Scientist: The target is a phage tail assembly protein from Chromobacterium, and this sequence may be only one domain of it: MAVKEYQLSAPIEAHGETLTVLSLSQPTNRQVQEIGMLPYRVSDDGTPQPLPQWCARYIAKSASIPPSSVDQIALHDFNELCWAMVGFFMKPESKP
The starting binder is an antibody Fv, a heavy-chain and a light-chain variable domain, each numbered sequentially from its first residue: VH: EVQLVQSGAEVKKPGESLKISCKGSGYTFTSSFIGWVRQMPGEGLEWLGIIYPRNSKTKYSPSFQGQVTISVDKSINTAYLHWSSLKASDTAMYFCARVVAYGLDGVIYPGWFDPWGQGTLVTVSS VL: EIQMTQSPSTLSASVGDRVTITCRASQSVYFFLAWYQQKPGKAPKLLIYKADELDSGVPSRFSASGSGTEFTLTISGLQPDDFATYYCQQHMFYTYAFGQGTKVEIK

This is the structural model for those sequences.
């Protein structure tokens, strides 16, 4: 499982602890199915767009924090984290 | 192995034209973008533009829009950088690079550069 | 458009040192960042992609971190082969910009 660390600009409370760093794990197929929606859509012009409502659920699972803790995340961090969730679905083209 | 081989060094005079080639091998040429980068003596890297060989669509750096033309000949897996009127300030090393594509929901985006060509030194002097 | 600023511009270090190079973007580039190594007279070589992923064959003494606007490249235990110039590059959706470069010199 890929794990990435994200440094928060402001601390949040999760599981009775103060967190300044989130550890983000790649979503599993099971977690994707449990949420039932991908964290992005691709608009008509080909631009990927994170879906904030769904990204929030992915962030909670990826960082192993409650949804109420996701609500505490500063807006600019939340935006960055949404794109981090989308990034797990972006596959680089393999080369021989 | 993936390789990009560029044409040899050139010595030019101001006002002359230039056409540098970049031949790709070891991969499906139409599956990746090709990027072009300039490096003036003692300076950093400057992006010039990219091309997608499948459809010949280009995107140029705003700083170089209108000064350079990028093209491909898919039949020989070759990309070209063309300047119609060189200036002495165009003296530089010119690199091509394969641009790794990455996809999301069937849409292809150009990514990072890997590998790079060996470079073509172009000297423009009177 | 997006400006990439590296610091320091030049860094003097000895074999065995730990060095850190910083790259700052004028606006968020999220994880769309790569690092390259270039030796004099040679083409650049990819080191890091997706902000923190080590390219195949790059020594494990290289590492990178960051997202958004601030990124770092670290060399732990500098070797003679590592004296070179390092560039960061953003590649946000059909746009590109390189940092101005950081030259790592022998002290």
């Amino acid at each position: 499982m890929a794990v990435k660390e994200y440094q928060l600009s402001a601390p949040i409370e999760a599981h009775g602890e103060t967190l300044t760093v989130l550890s983000l794990s790649q979503p599993t197929n099971r977690q994707v199915q449990e949420i039932g929606m991908l964290p992005y859509r691709v608009s008509d012009d080909g631009t990927p767009q994170p879906l904030p409502q769904w990204c929030a659920r992915y962030i909670a699972k990826s960082a192993s924090i409650p949804p109420s803790s996701v609500d505490q995340i500063a807006l600019h961090d939340f935006n960055e984290l949404c794109w981090a969730m989308v990034g797990f679905f972006m596959k680089p083209e393999s080369k021989p | 192995e993936v390789q990009l081989v560029q044409s040899g060094a050139e010595v030019k005079k101001p006002g002359e034209s230039l056409k540098i080639s970049c031949k790709g091998s070891g991969y499906t040429f139409t599956s990746s973008f090709i990027g072009w980068v300039r490096q003036m003596p003692g300076e950093g890297l400057e992006w010039l533009g990219i091309i997608y060989p499948r459809n010949s669509k280009t995107k140029y750096s705003p700083s170089f829009q209108g000064q350079v033309t990028i093209s491909v000949d898919k039949s020989i897996n070759t990309a070209y950088l063309h300047w119609s009127s060189l200036k002495a300030s165009d003296t530089a090393m010119y690199f091509c690079a394969r641009v790794v594509a990455y996809g999301l929901d069937g849409v292809i985006y150009p990514g990072w550069f890997d590998p790079w060509g060996q470079g073509t030194l172009v000297t423009v002097s009177s | 458009e997006i400006q990439m600023t590296q610091s320091p511009s030049t860094l003097s270090a000895s074999v065995g040192d730990r060095v850190t190079i910083t790259c700052r973007a004028s606006q968020s580039v999220y994880f769309f960042l790569a690092w390259y190594q270039q030796k004099p007279g040679k083409a650049p070589k990819l080191l890091i992609y997706k902000a923190d992923e080590l390219d195949s064959g790059v020594p494990s003494r290289f590492s990178a971190s960051g997202s958004g606007t601030e990124f770092t490249l670290t060399i732990s235990g500098l070797q003679p082969d590592d004296f070179a110039t390092y560039y960061c590059q953003q590649h946000m959706f059909y746009t590109y910009a390189f940092g101005q470069g950081t030259k790592v010199e022998i002290k």
Where does it sit?

Colleague: On a greasy patch with charged edges. Heavy-chain L104, in CDR-H3, packs on target Y40, V42, P48, F89 and M90. Light-chain F32 (CDR-L1) and F93 (CDR-L3) cover target W83 and M90. At the rim, light-chain D52 and E53 form salt bridges with target K4, while the backbones of heavy-chain A101 and G103 pair with target E93 and K91. Nothing here has been tested at the bench: the structures and every binding effect are a model's predictions.

Scientist: The first variant is heavy-chain T28→S/V107→I. T28, in CDR-H1, has no lasting target contact; V107, in CDR-H3, packs on target G46. What happens?

Colleague: The modelled interface is essentially unchanged, so the incumbent stays. I107 leans on target V42 instead of G46, and S28 still touches nothing. Both swaps are conservative, which probably explains the small effect.

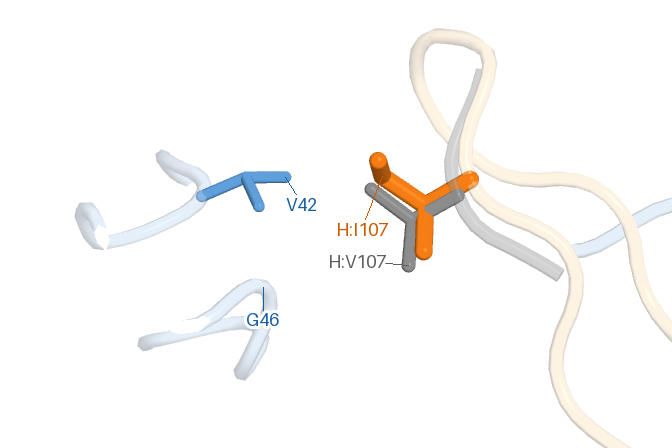
Heavy-chain V107→I near target V42 and G46, with the old side chain in gray, the new one in orange and the target in blue. Each close-up shows one of several predicted models, with close polar atoms joined by dashes; the text goes by what most predictions agree on, which may be fewer bonds.

Scientist: Next, heavy-chain L104→V, at the CDR-H3 leucine that packs on target Y40, V42, P48, F89 and M90.

Colleague: This variant is expected to be a much weaker binder, and the incumbent stays. The model settles on no reliable binding arrangement, so there are no new contacts to read. Valine is smaller than leucine and probably fills the greasy pocket poorly.

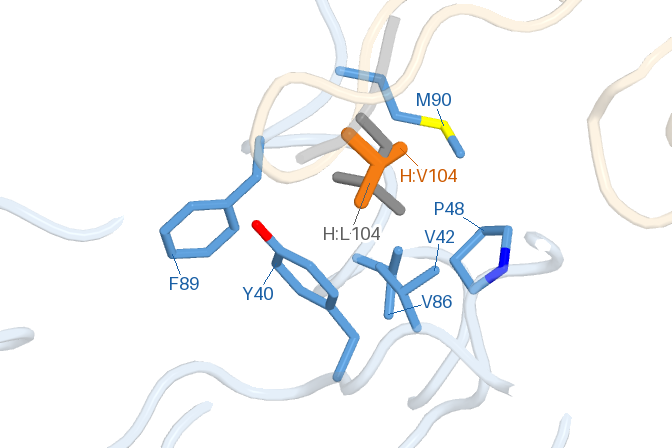
Heavy-chain L104→V with target Y40, V42, P48, V86, F89 and M90.

Scientist: And light-chain Y30→N? That CDR-L1 tyrosine hydrogen-bonds to target N79 and packs on target E80 and W83.

Colleague: The modelled interface deteriorates badly, and the swap is dropped. Again the model offers no trustworthy arrangement. Asparagine is polar but has no aromatic ring to lay against W83, a likely reason for the loss.

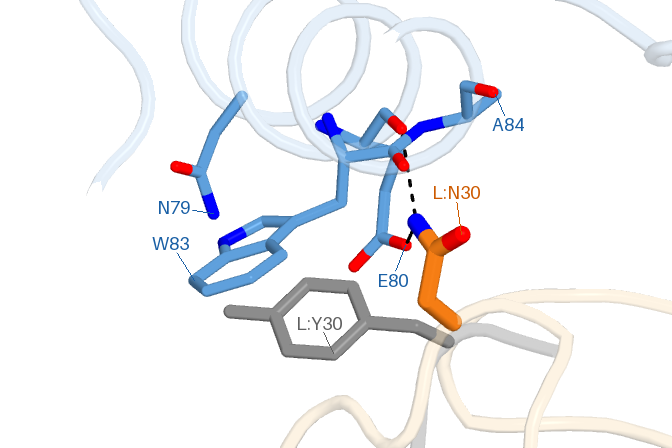
Light-chain Y30→N with target N79, E80, W83 and A84.

Scientist: Then heavy-chain Y27→D/V100→I. Y27, in CDR-H1, has no steady contact, and V100, in CDR-H3, only grazes target P92 and E93.

Colleague: It is predicted to bind about as tightly as the incumbent, which stays. I100 makes equally faint contact, now with target P92 and S94, and D27 touches nothing. Heavy-chain V107 loses its packing on target G46, at no visible cost. Neither swapped residue had much contact to lose.

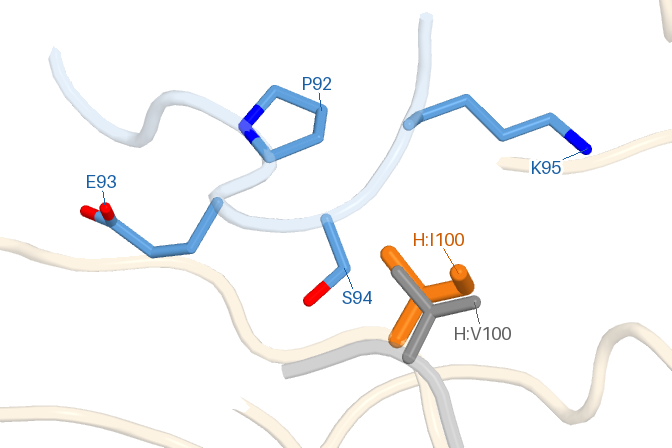
Heavy-chain V100→I with target P92, E93, S94 and K95.

Scientist: Now heavy-chain G103→S/light-chain Y94→W. G103 pairs backbone to backbone with target K91 in CDR-H3; Y94, in CDR-L3, has no steady contact.

Colleague: This one is predicted to bind more tightly, and it becomes the incumbent. S103 keeps the backbone pairing and W94 still makes no lasting contact. Nearby, heavy-chain V100 now packs on target E93, and the backbone of A101 gains a further hydrogen bond to E93, while V107 loses target G46. The contacts don't show which swap deserves the credit.

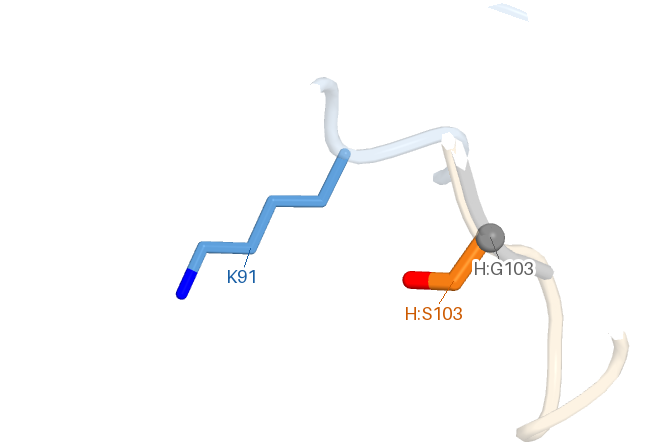
Heavy-chain G103→S with target K91.

Scientist: On that new incumbent, heavy-chain A101→G. A101 holds target E93 through its backbone.

Colleague: No real change is predicted, so the incumbent stays. G101 keeps every one of those backbone bonds. Heavy-chain D105 gains packing on target V42 and V100 loses its packing on E93. The methyl group of A101 seems to matter little, since the backbone does the holding.

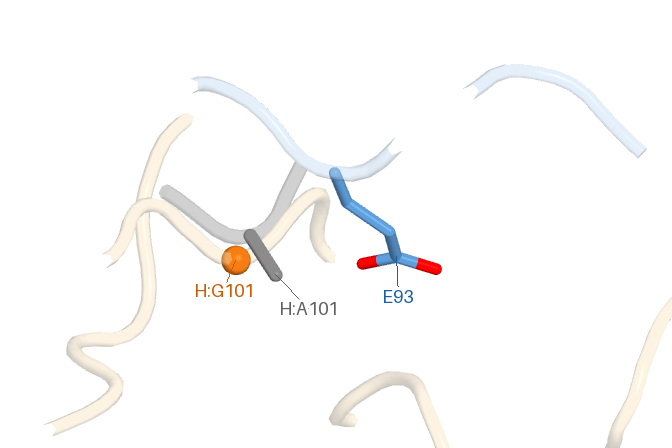
Heavy-chain A101→G with target E93.

Scientist: The same position again, with a neighbor: heavy-chain A101→S/D105→Q. D105, also in CDR-H3, packs on target Y40.

Colleague: The modelled interface comes out level with the incumbent, which is kept. S101 retains the backbone bonds and adds a hydrogen bond from its side chain to target E93; Q105 packs on target Y40 and V42. Those extras bring no predicted gain, and the contacts don't explain why.

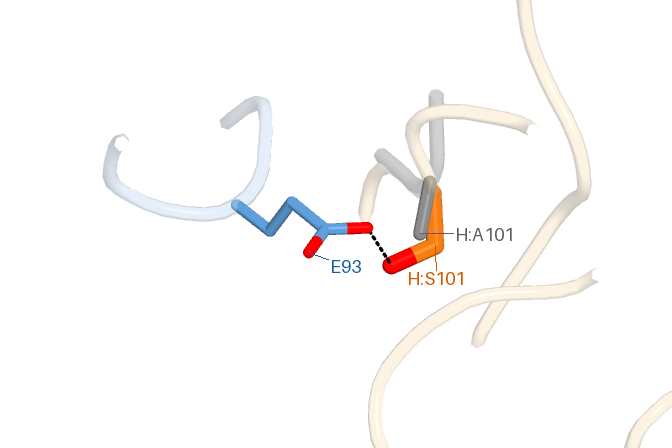
Heavy-chain A101→S with target E93.

Scientist: Light-chain F32→Y, then. F32, in CDR-L1, packs on target W83 and M90.

Colleague: It is expected to be a far weaker binder, and the swap is rejected. The model finds no dependable arrangement. Tyrosine keeps the ring but adds a hydroxyl, which is probably unwelcome in so greasy a spot.

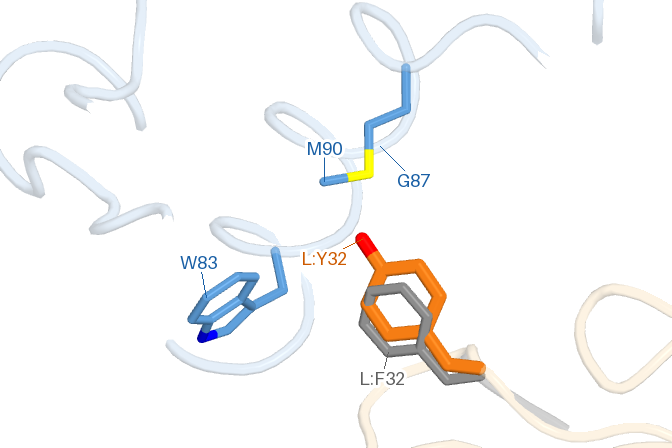
Light-chain F32→Y with target W83, G87 and M90.

Scientist: What about light-chain F32→L, which is greasy but not aromatic?

Colleague: This variant, too, is predicted to bind much more weakly, so the incumbent holds. L32 has no lasting target contact. Light-chain Y30 also loses its hydrogen bond to target N79, though heavy-chain V107 picks up target V42. Leucine lacks the flat ring that phenylalanine offers W83 and M90, which may be the problem.

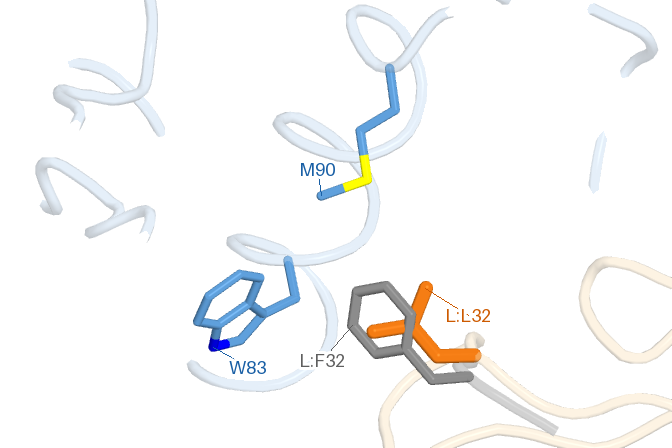
Light-chain F32→L with target W83 and M90.

Scientist: Back to CDR-H3: heavy-chain S103→E. S103 still pairs with target K91 through its backbone.

Colleague: The modelled interface improves, and this variant is the new incumbent. The backbone pairing is intact. Around it, heavy-chain S31 now hydrogen-bonds to target E93, heavy-chain R98 packs on target P96, and light-chain K50 packs on target P92. The glutamate's negative charge may also suit the neighborhood of the positive K91, though no salt bridge between them is seen.

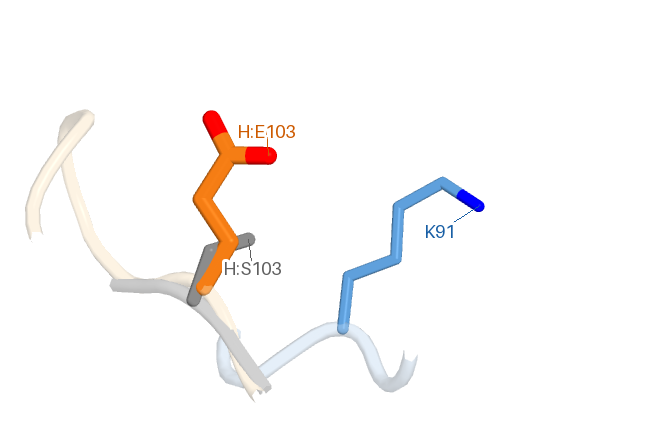
Heavy-chain S103→E with target K91.

Scientist: Now light-chain Y30→F/D55→Q. In this incumbent Y30 packs on target E80 and W83 and hydrogen-bonds to W83; D55, in CDR-L2, has a salt bridge with target K95.

Colleague: It is expected to be a much weaker binder, and the incumbent stays. F30 still packs on E80 and W83 but has lost the hydrogen bond, and Q55 has no steady contact. Light-chain S56 lets go of K95, and heavy-chain R98 and light-chain K50 lose their prolines. One swap removes a polar group and the other a charge; either could be to blame.

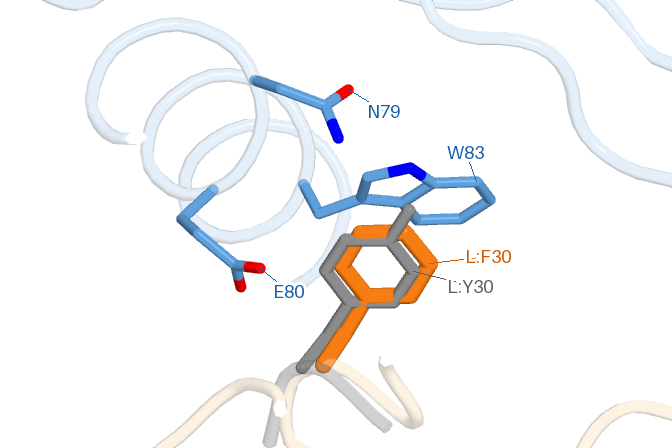
Light-chain Y30→F with target N79, E80 and W83.

Scientist: The same tyrosine, alone this time: light-chain Y30→H.

Colleague: This variant is predicted to bind far more tightly, and it takes over as the incumbent. H30 hydrogen-bonds to both target E80 and W83 while still packing on W83. Histidine combines an aromatic ring with polar nitrogens and can carry a positive charge, which would suit the acidic E80.

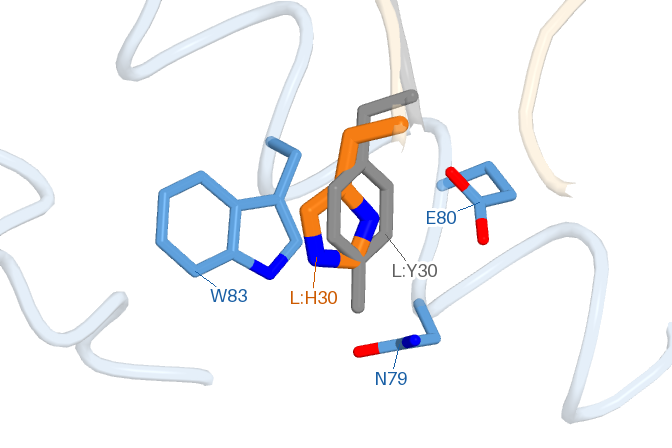
Light-chain Y30→H with target N79, E80 and W83.

Scientist: Next, heavy-chain E103→D/L104→R. E103 pairs with target K91 through its backbone, and L104 fills the same greasy pocket as before.

Colleague: The modelled interface deteriorates sharply, and the incumbent stays. D103 keeps the backbone pairing, but R104 packs on target E93 instead of the pocket. Heavy-chain S31 and the backbone of A101 each lose a hydrogen bond to E93, and Y102 loses target P92. New packing by heavy-chain V107 on target V42 and G46, and by Y109 on T47, doesn't compensate. A charged side chain is a poor match for a greasy pocket, though the pair can't be separated here.

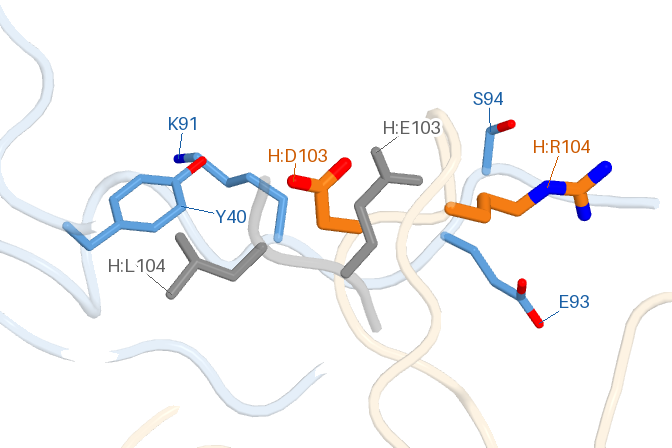
Heavy-chain L104→R and E103→D, with the old binder laid onto the new pose and target Y40, K91, E93 and S94 drawn.

Scientist: Light-chain S28→N/F32→L? S28, in CDR-L1, hydrogen-bonds to target E80, and F32 packs on W83 and M90.

Colleague: Predicted binding is much weaker, so neither swap is kept. N28 keeps its bond to E80, whereas L32 reaches only M90. Light-chain F31 loses target A84, heavy-chain Y102 loses P92, and heavy-chain L104 trades V42 for V86. Heavy-chain V107 packing on V42 and a D105 backbone bond to Y40 are new. The missing ring against W83 is the likelier cause, given the earlier F32→L result.

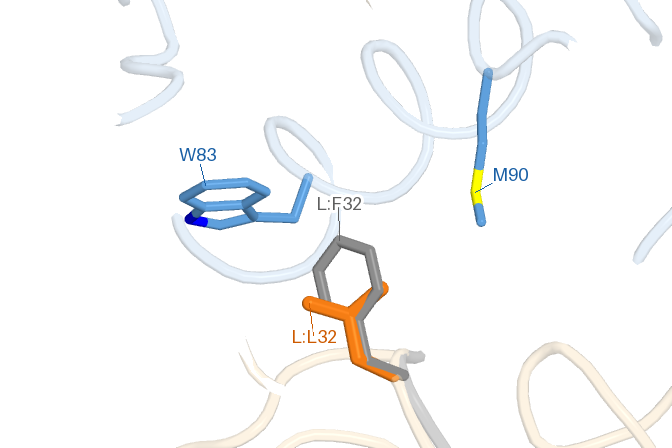
Light-chain F32→L with target W83 and M90.

Scientist: And heavy-chain L104→I/light-chain D52→H? D52, in CDR-L2, forms a salt bridge with target K4.

Colleague: This is expected to be a far weaker binder, and the incumbent remains. I104 keeps target Y40, P48 and M90 but loses V42 and F89. H52 merely packs on K4. Light-chain F31 and F93 also lose contacts, with A84 and M90. Isoleucine matches leucine in size but not in shape, and the swap at 52 gives up a negative charge facing a lysine; the two effects can't be told apart.

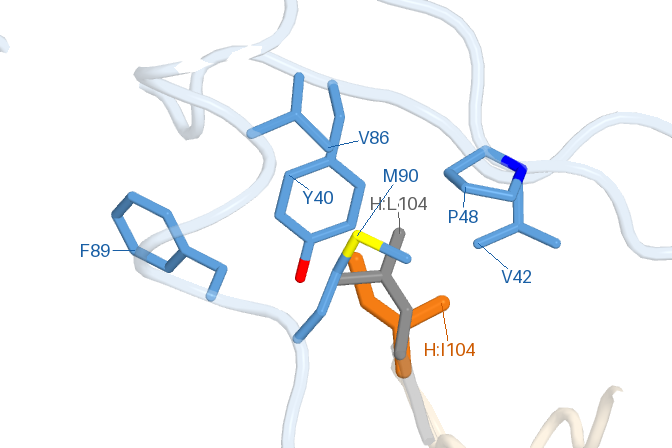
Heavy-chain L104→I with target Y40, V42, P48, V86, F89 and M90.

Scientist: Heavy-chain S31→G, in CDR-H1, where S31 hydrogen-bonds to target E93.

Colleague: Predicted binding hardly moves, and the incumbent stays. G31, with no side chain to offer, has only a faint touch on E93. Other heavy-chain residues still hold E93, which may cover the loss.

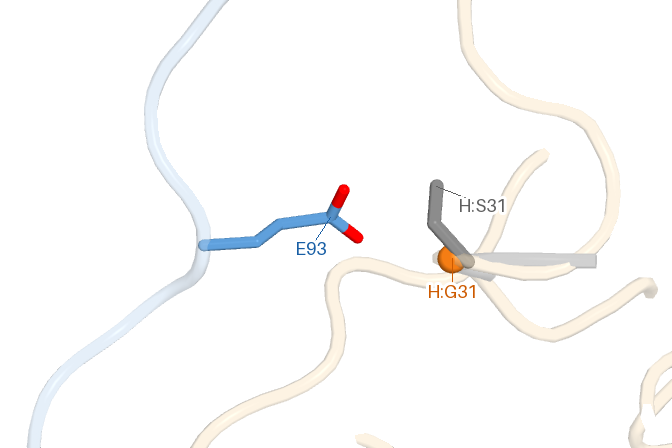
Heavy-chain S31→G with target E93.

Scientist: Heavy-chain D114→E, late in CDR-H3, where D114 has no steady contact?

Colleague: The modelled interface is about the same, so there is no replacement. E114 touches nothing lasting either, and the charge is unchanged.

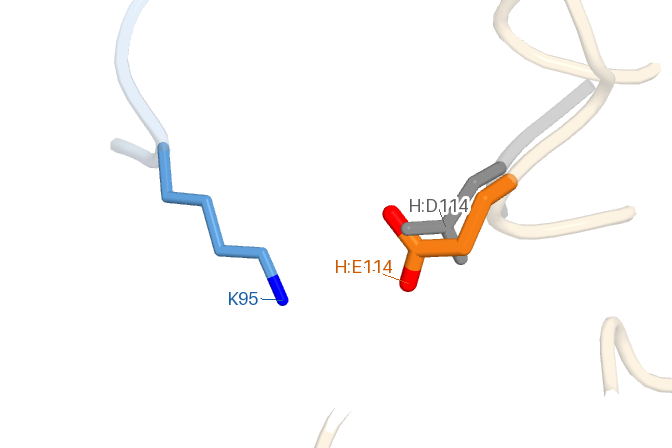
Heavy-chain D114→E with target K95.

Scientist: Last, heavy-chain A101→S/light-chain H30→Y. A101 holds target E93 by its backbone; H30 bonds to target E80 and W83 and packs on W83.

Colleague: It is predicted to bind more weakly, and the incumbent stands. S101 adds a side-chain hydrogen bond to E93. Y30 bonds to target N79 and packs on E80 and W83, but the hydrogen bonds to E80 and W83 are gone. Losing the histidine is the likelier cause, since A101→S came without a penalty earlier, but that too was in a pair.

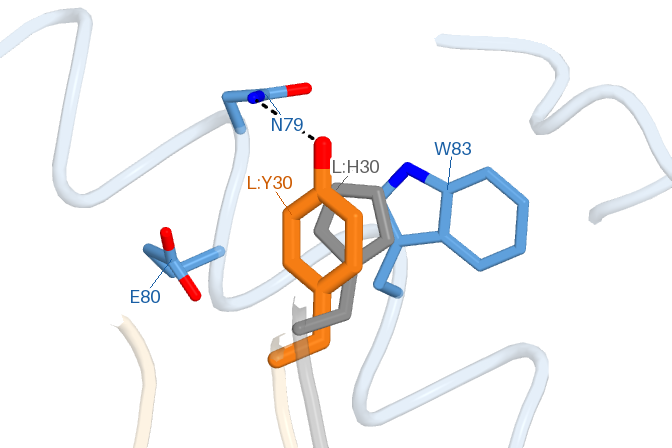
Light-chain H30→Y with target N79, E80 and W83.

Scientist: So which design finishes best?

Colleague: The variant that brought in light-chain H30. It differs from the start by heavy-chain G103→E and light-chain Y30→H/Y94→W, and is expected to be a much stronger binder than the start: VH: EVQLVQSGAEVKKPGESLKISCKGSGYTFTSSFIGWVRQMPGEGLEWLGIIYPRNSKTKYSPSFQGQVTISVDKSINTAYLHWSSLKASDTAMYFCARVVAYELDGVIYPGWFDPWGQGTLVTVSS VL: EIQMTQSPSTLSASVGDRVTITCRASQSVHFFLAWYQQKPGKAPKLLIYKADELDSGVPSRFSASGSGTEFTLTISGLQPDDFATYYCQQHMFWTYAFGQGTKVEIK

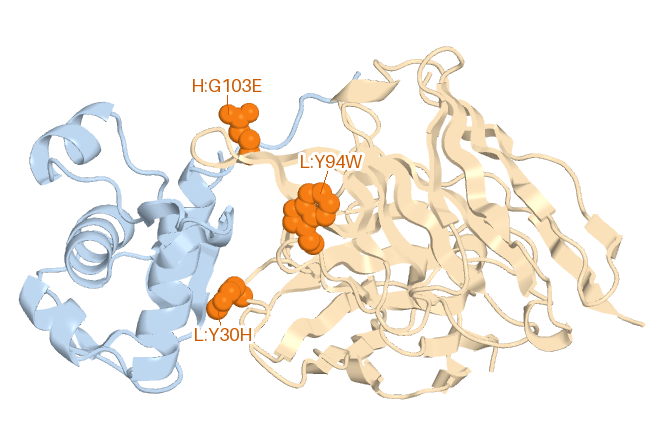
The whole final complex, target in pale blue and binder in pale orange, with the side chains that differ from the start as orange spheres.

Scientist: What does this target want from a binder?

Colleague: The predictions favor a leucine at heavy-chain 104, filling the pocket of target Y40, V42, P48, F89 and M90. Valine fares much worse alone, as do isoleucine and arginine in pairs. Light-chain 32 wants phenylalanine against W83 and M90; a hydroxyl or the loss of the ring is costly.

Scientist: And at the edges?

Colleague: Light-chain 30 favors a ring that also has a polar group, near E80 and W83. Histidine looks best, tyrosine second; asparagine is far worse, as is phenylalanine, though that came with D55→Q. At heavy-chain 103, glutamate beats serine, while the gain from glycine to serine came with Y94→W. Keeping acids at light-chain 52 and 55, facing K4 and K95, looks prudent, but neither was swapped alone.

Scientist: Where is there freedom?

Colleague: Heavy-chain 101 works mainly through its backbone, so glycine is tolerated and serine probably is. Heavy-chain 31 and 114 also accept the single swaps tried. What to avoid is trimming, reshaping or charging the greasy core, or stripping polar groups from the rim that faces E80.